Substitutions in a minibinder against a HEAT repeat protein

The starting design was a helical minibinder of 63 residues that laid its second helix across a mostly helical face of the target, with its third helix alongside. The target was a HEAT repeat domain-containing protein from unclassified Candidatus Hydrogenedentes, or possibly one domain of it. All structures and binding outcomes here were computed, and none was measured in an experiment.

Target sequence: MTKLKAYDWGGDRGLLAGIDELIVAAQADKDKLAEIEQALVGVLQSDAKLPAKEYICRKLALIGTAGCVPALGEMLCDAELSDCARFALEAIPDASADEVLRGALDEAEGVARVGIVNTLGERGDQKSVPALQELGGSSDEVLSKAARAALRKIAQSE

Starting binder sequence: SYILNDYLSEIKALKASNLTPDEYLLKALSLEDAALDAIKDPEDREEVEAGFDEAFAVYKAMQ

The predicted pose of the binder on its target:
Amino acid sequence: MTKLKAYDWGGDRGLLAGIDELIVAAQADKDKLAEIEQALVGVLQSDAKLPAKEYICRKLALIGTAGCVPALGEMLCDAELSDCARFALEAIPDASADEVLRGALDEAEGVARVGIVNTLGERGDQKSVPALQELGGSSDEVLSKAARAALRKIAQSE
Amino acid sequence: SYILNDYLSEIKALKASNLTPDEYLLKALSLEDAALDAIKDPEDREEVEAGFDEAFAVYKAMQ
């Protein structure tokens, strides 16, 4: 895990393959998956480079639980990290993922905000409906279109 | 891009491979990691992830 912090674009993907092997070998071992999750969260919360953090988010989409949600939530308002964080949160089967997404909805801006709207829609988050209805009337056409699409997805989840 | 198309072809073809479930998942992960290292366009990256999600659904059906 320590070397993962320094991973950058075009780096040695053999390091990533080694971590992938650990994850695949642990698929039937929840205690081992939890150990890997916590190690990945530790690197995610460090000064690791963007490619490393993107890689970690992809792994947390596969193995993550409520345990990684706070760390991912802290990334939602960061223009570079928001997309990888919300994709990971979309996959996590826990209500705390919805809570951090809703909490970031008012604070995030631009493309990140549109992405959070999309993820709340995909997750069928009922509690975000009032905020999404307000955004559906926004003069920002990209945002309002995304909000209305999310509302349709949420309605279909009922 | 030809990189995206090559990736989508390779990851889809894994289903026809004579791989154990563990070998299948590991290969799918390796393909996704390599593709996302090379592809930076956001729409293309979404297609990479969608292709992987389909492969992962096949993996889960093996279990």

At one end of helix 2, binder D22, L25, L26 and L29 rested on a patch formed by target D20, E21, V24 and Q27. Further along, binder D33 paired with target R58 and K59, and binder D37 with target R13. K40, in the binder's next loop, lay against target W9. From helix 3, binder R45 reached target E54, while binder F52 and F56 leaned on target L62.

1. The first design carried L29→T, replacing a helix 2 leucine that rested against target D20. By the model, it was less likely to bind than the start, which remained the incumbent, the best design so far. The binder could not be placed reliably, so there were no new contacts to read. Perhaps the short, polar threonine could not fill the leucine's space.

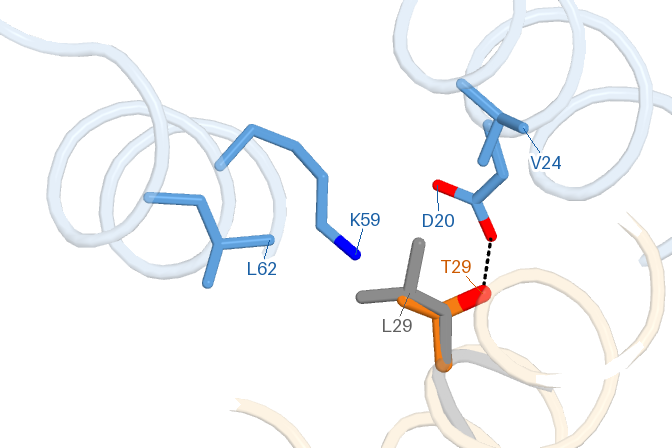
Binder L29→T near target D20, V24, K59 and L62, with the old side chain in gray, the new one in orange and target residues in blue. Throughout, dashed lines are the polar contacts of just the one model drawn; a bond that most other predictions lack is treated as absent in the text.

2. K40→R changed the loop lysine that lay against target W9. The model rated this design more likely to bind, and it became the incumbent. Arginine kept the same partner, and its flat guanidinium group may have suited the indole ring better than lysine's amine did.

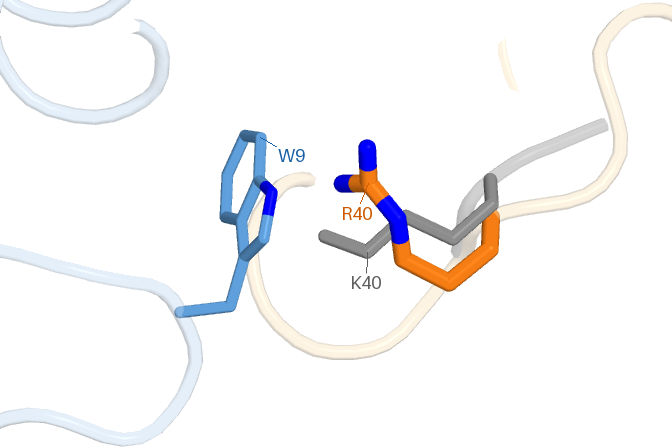
Binder K40→R beside target W9.

3. In helix 2, L25→Q replaced a leucine touching target V24 and Q27. Binding was predicted to be less likely, and the leucine stayed. Glutamine still met target V24 but no longer Q27, suggesting that a polar amide covered this patch less well than a branched hydrocarbon.

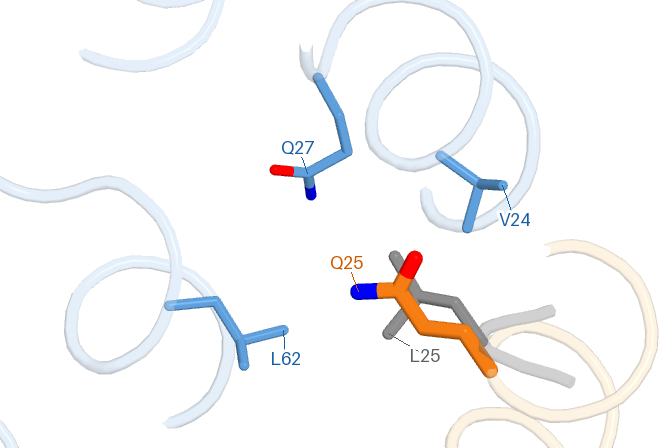
Binder L25→Q with target V24, Q27 and L62.

4. R45→N replaced the helix 3 arginine that formed a salt bridge with target E54. This design was less likely to bind than the incumbent, by the model. Asparagine found no stable partner on the target, presumably because it had neither the reach nor the charge to engage the glutamate.

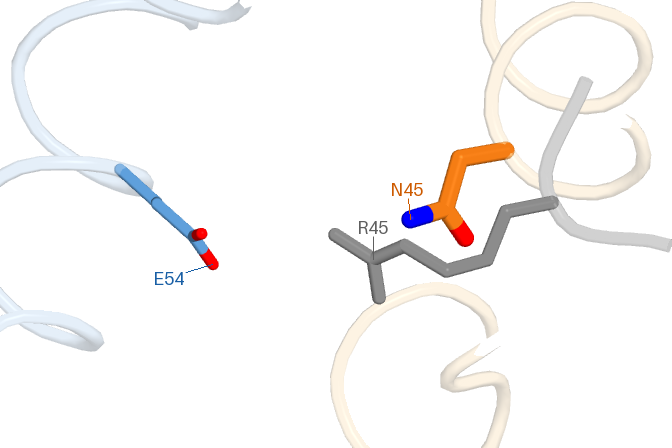
Binder R45→N with target E54.

5. R45→F put an aromatic ring in place of the same arginine, the partner of target E54. The model judged it far less likely to bind, so the arginine was retained. Phenylalanine made no lasting contact with the target, and binder D33 came away from target L16. Losing the ion pair probably hurt, and the disturbance on helix 2 may have added to the cost.

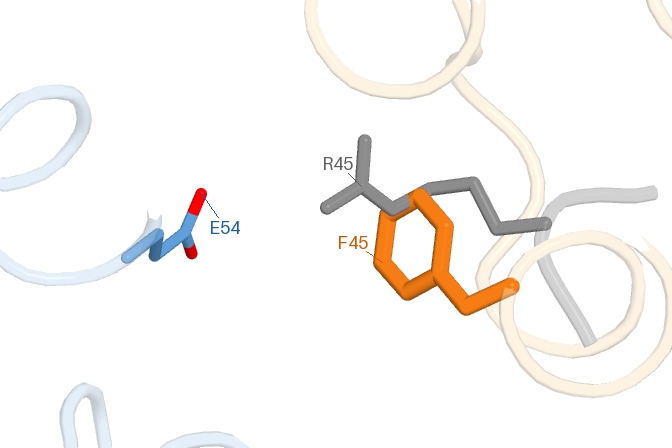
Binder R45→F with target E54.

6. L26→F and R40→E came together. The leucine had sat against target D20, E21 and V24, and the arginine against target W9. The pair was less likely to bind in the model, and neither substitution was kept. Phenylalanine held target D20 and E21 but traded V24 for A17, while the glutamate had no consistent target contact. Either the altered packing or the loss of the tryptophan contact could have been responsible.

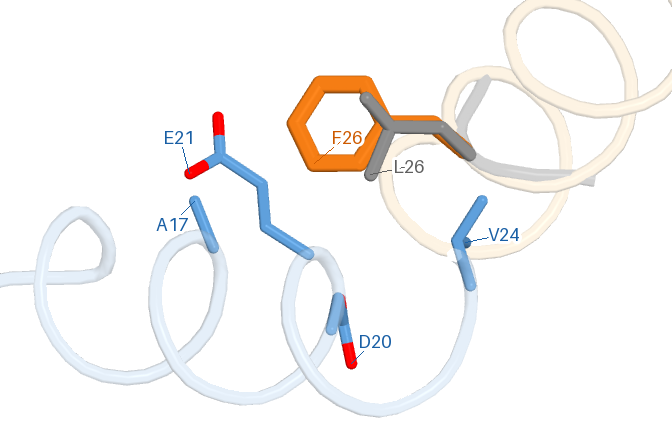
Binder L26→F among target A17, D20, E21 and V24.

7. L36→Y replaced a leucine late in helix 2 that leaned on target R58. The result was more likely to bind, by the model, and became the incumbent, carrying R40 with it. Tyrosine also lay against target R58, and binder E32 gained a salt bridge to target K59. An aromatic face is a good partner for arginine, which may explain the gain together with the new ion pair.

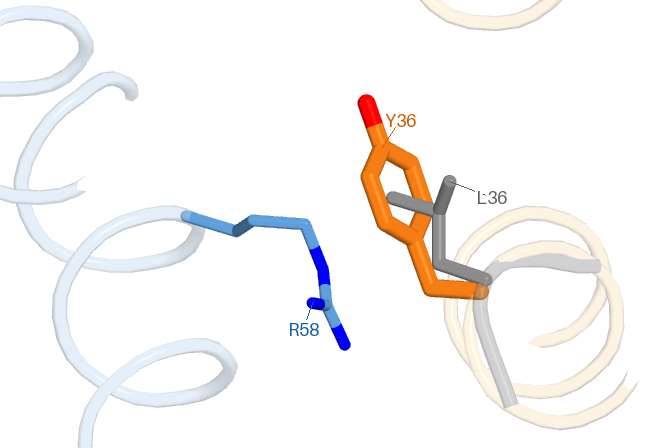
Binder L36→Y beside target R58.

8. The next design combined L25→I with D37→V. In the incumbent, the leucine touched target V24, Q27 and L62, while the aspartate paired with target R13 and hydrogen-bonded to the backbone of target G10. The model found this combination far less likely to bind, and it was dropped. Isoleucine reached only target V24, and valine lay against target W9. Salt bridges appeared from binder R40 and E46 to target E54 and R86, respectively, but binder L29, E32 and D33 each lost contact with a partner. Removing the aspartate's polar anchoring was a plausible cause, though it could not be separated from the thinner packing at position 25.

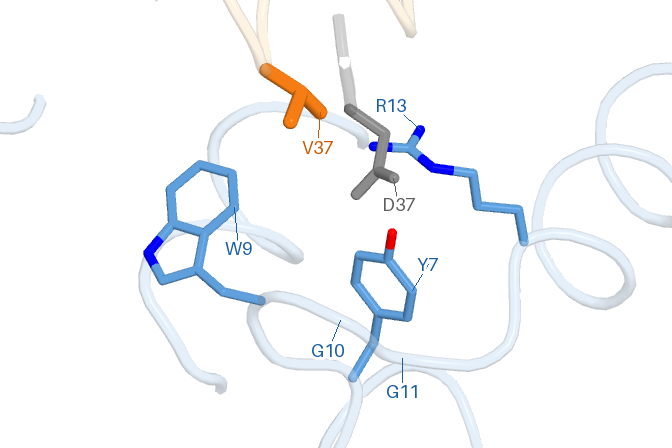
Binder D37→V with target Y7, W9, G10, G11 and R13.

9. R45→K exchanged the arginine paired with target E54 for another positive residue. By the model, binding became less likely, and the incumbent stood. Lysine kept the salt bridge, and binder D37 gained a hydrogen bond to target Y7, but binder L29 lost target L62 and binder E32 lost its bridge to target K59. Charge alone seemed insufficient, and arginine's length and broad hydrogen-bonding tip may have helped seat the binder.

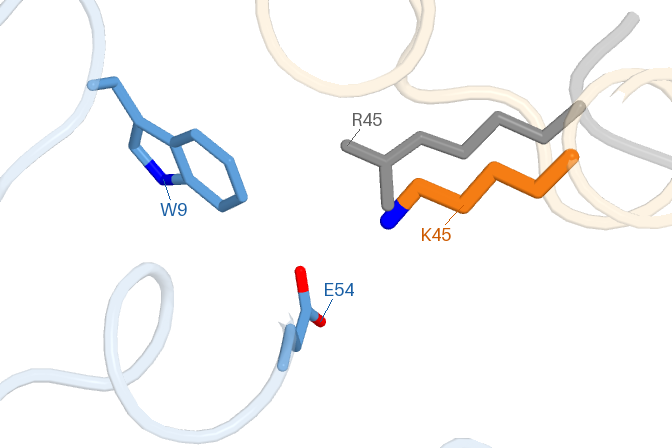
Binder R45→K with target W9 and E54.

10. Y59→F removed the hydroxyl from a helix 3 tyrosine that hydrogen-bonded to target Q27. The design was about as likely to bind as the incumbent, by the model, and was not adopted. Phenylalanine only grazed target Q27, so the hydrogen bond had apparently contributed little.

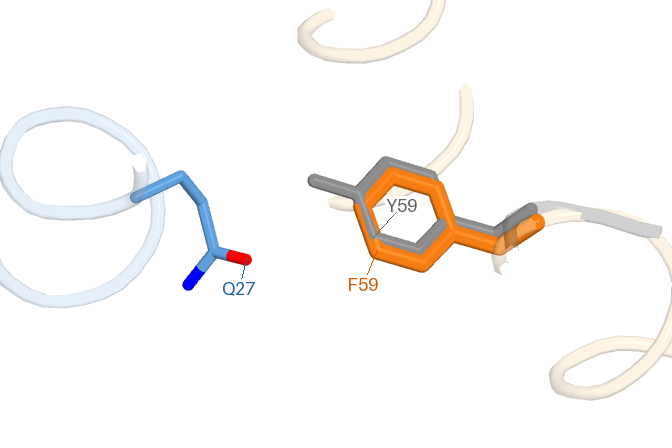
Binder Y59→F near target Q27.

11. A34→L enlarged a helix 2 alanine that just brushed target R13. It came out less likely to bind in the model, and alanine stayed. Leucine made fuller contact with that arginine, and binder F52 and F56 met target L62, but binder E32 lost its bridge to target K59 and binder D33 left target L16. The added bulk may have nudged helix 2 out of its preferred seating.

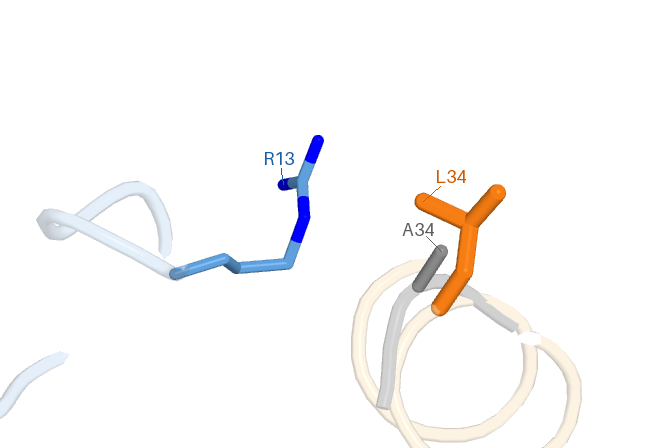
Binder A34→L beside target R13.

12. L29→W replaced the leucine that now touched both target D20 and L62. The prediction was that this design was far less likely to bind, and it was set aside. Tryptophan kept those partners and added target I23 and V24, yet binder E32 and D33 both lost their salt bridges to target K59, and binder L25 lost target Q27. The large ring probably won its contacts by crowding out those of its neighbours.

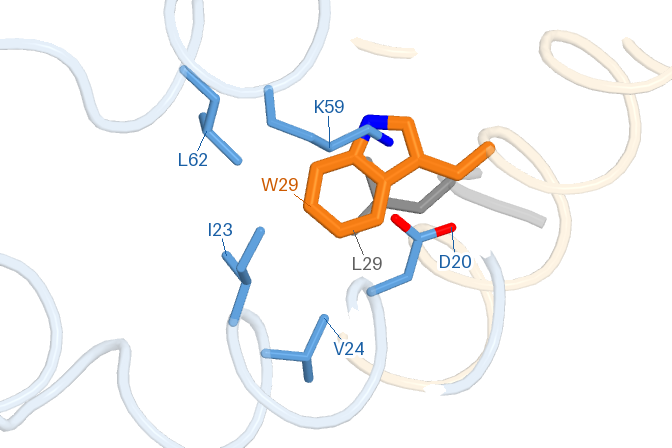
Binder L29→W among target D20, I23, V24, K59 and L62.

13. L26→H changed the leucine lying across target D20, E21 and V24. The model made binding far less likely, leaving the incumbent in place. Histidine only skimmed target E21 and V24, suggesting that its flat, polar ring could not reproduce the leucine's nonpolar packing.

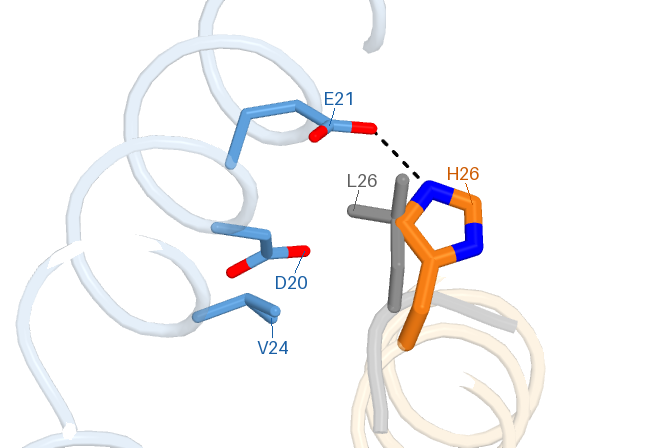
Binder L26→H with target D20, E21 and V24.

14. Y7→F altered a tyrosine in the binder's first helix that had no persistent contact with the target. The modelled likelihood of binding was essentially unchanged, and the tyrosine was kept. Phenylalanine also stayed clear of the target, as expected for a position outside the interface.

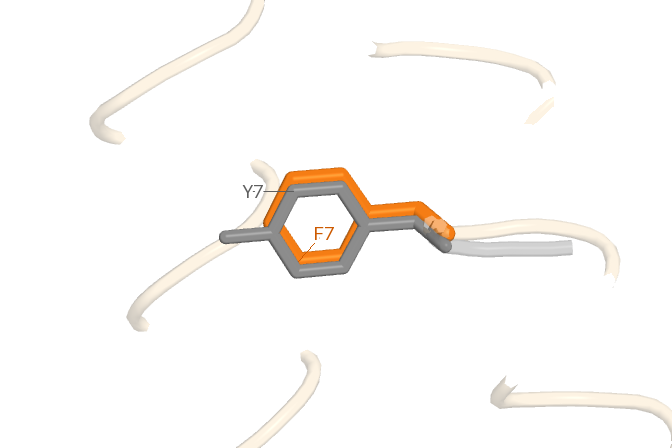
Binder Y7→F, with no target residue near enough to be drawn.

15. E32→I and Y36→V were made together in helix 2. Both old residues lay against target R58, and the glutamate also paired with target K59. This design was far less likely to bind, by the model, and was discarded. Both new side chains still touched target R58, but the salt bridge was gone and binder D33 left target L16. The lost charge, the lost ring or the poor helix propensity of β-branched residues could each have contributed.

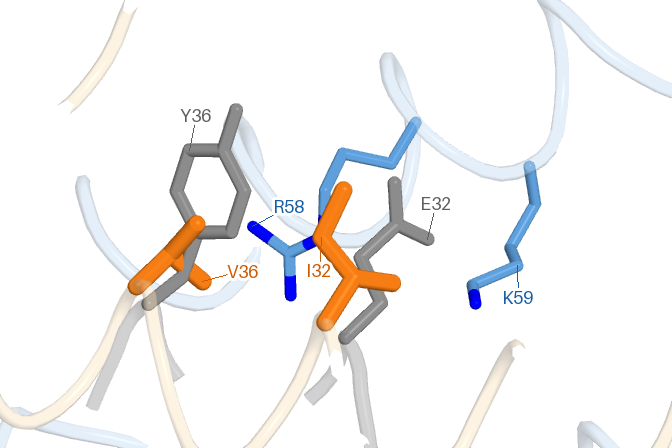
Binder E32→I and Y36→V with target R58 and K59.

16. L29→A cut the leucine between target D20 and L62 back to a methyl group. The model rated it far less likely to bind, and the incumbent held. Alanine scarcely reached target D20 and K59, and binder E32 lost its bridge to that lysine. The substitution probably left a gap that new contacts from binder E46 to target R86 and F87 could not offset.

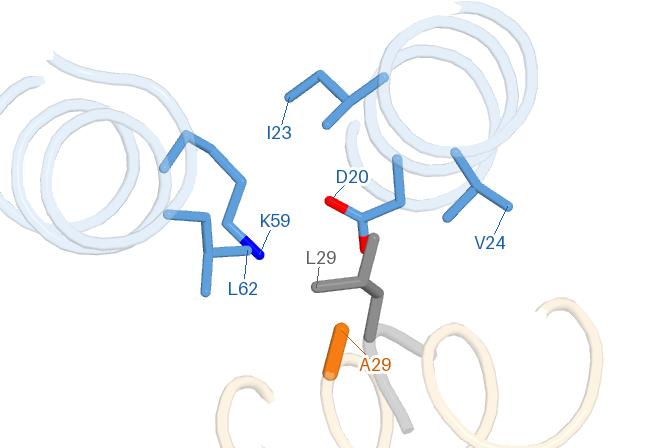
Binder L29→A among target D20, I23, V24, K59 and L62.

17. L29→I swapped the same leucine, still against target D20 and L62, for its isomer. Binding was again predicted to be far less likely, and leucine was retained. Isoleucine touched the same partners, but the binder shifted on the target. Binder E32 lost target R58 and K59, and binder D33 lost target L16, while binder R40 and E46 found new salt bridges. Taken with threonine, tryptophan and alanine, this suggested that the site depended on leucine's shape as well as its size.

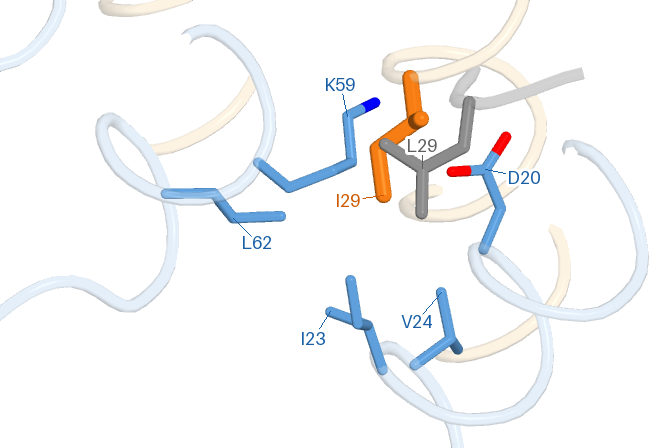
Binder L29→I among target D20, I23, V24, K59 and L62.

18. E32→Q was combined with E49→R. The first glutamate lay against target R58 and paired with target K59, and the second, in helix 3, touched target F87. By the model, the design was more likely to bind, and it became the incumbent. Glutamine stayed on target R58 and hydrogen-bonded to K59, while arginine kept target F87 and added a salt bridge to E90. Binder D33 lost its bridge to target R58. Reversing the charge near target E90 was a plausible source of the gain, but neither substitution was tried alone.

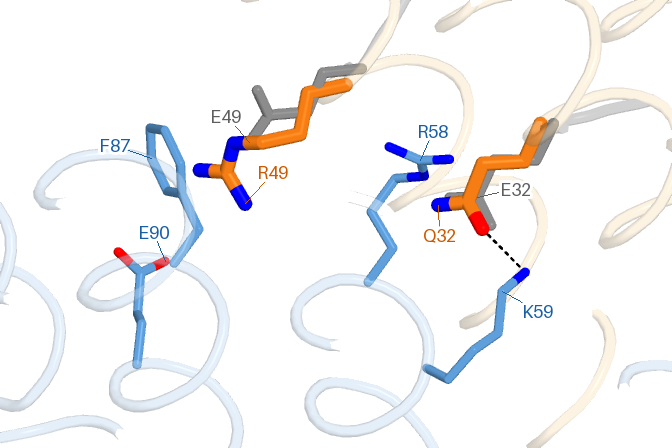
Binder E32→Q and E49→R with target R58, K59, F87 and E90.

That last design was the best overall, carrying E32→Q, L36→Y, K40→R and E49→R. Its interface was predicted with confidence, and by the model it was far more likely to bind than the start.

Final binder sequence: SYILNDYLSEIKALKASNLTPDEYLLKALSLQDAAYDAIRDPEDREEVRAGFDEAFAVYKAMQ

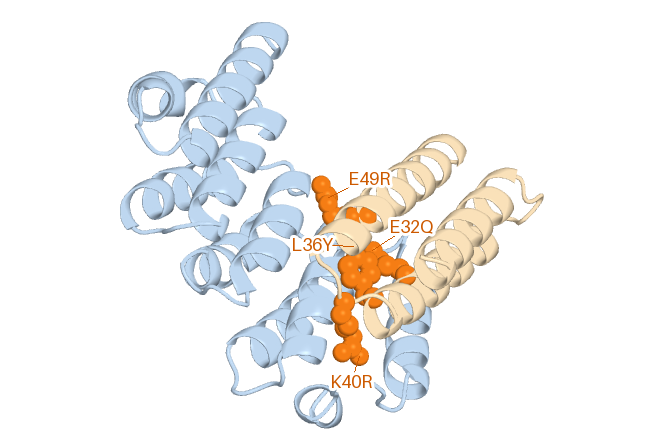
The whole final complex, with the target in pale blue, the binder in pale orange and the side chains that differ from the start as orange spheres.

Against this target, the predictions favored leucines at binder positions 25, 26 and 29, covering the patch around target D20, V24 and L62. Further along helix 2, they favored a polar side chain at 32 that could bond to target K59, and tyrosine at 36 against target R58. The best design also kept binder D33 and D37 paired with target K59 and R13, although neither aspartate was varied alone. Beyond that helix, the preferred residue was arginine: at binder 40 against target W9, at 45 opposite target E54 and, in company with binder Q32, at 49 beside target F87 and E90. The hydroxyls of binder Y7 and Y59 mattered little.

The predictions argued against polar residues in the leucine patch, a change of size or branching at binder 29, extra bulk at 34 and replacing the arginine at 45, even with lysine. Added contact at one site was no guide to predicted binding when it came at the expense of the binder's polar links to target K59.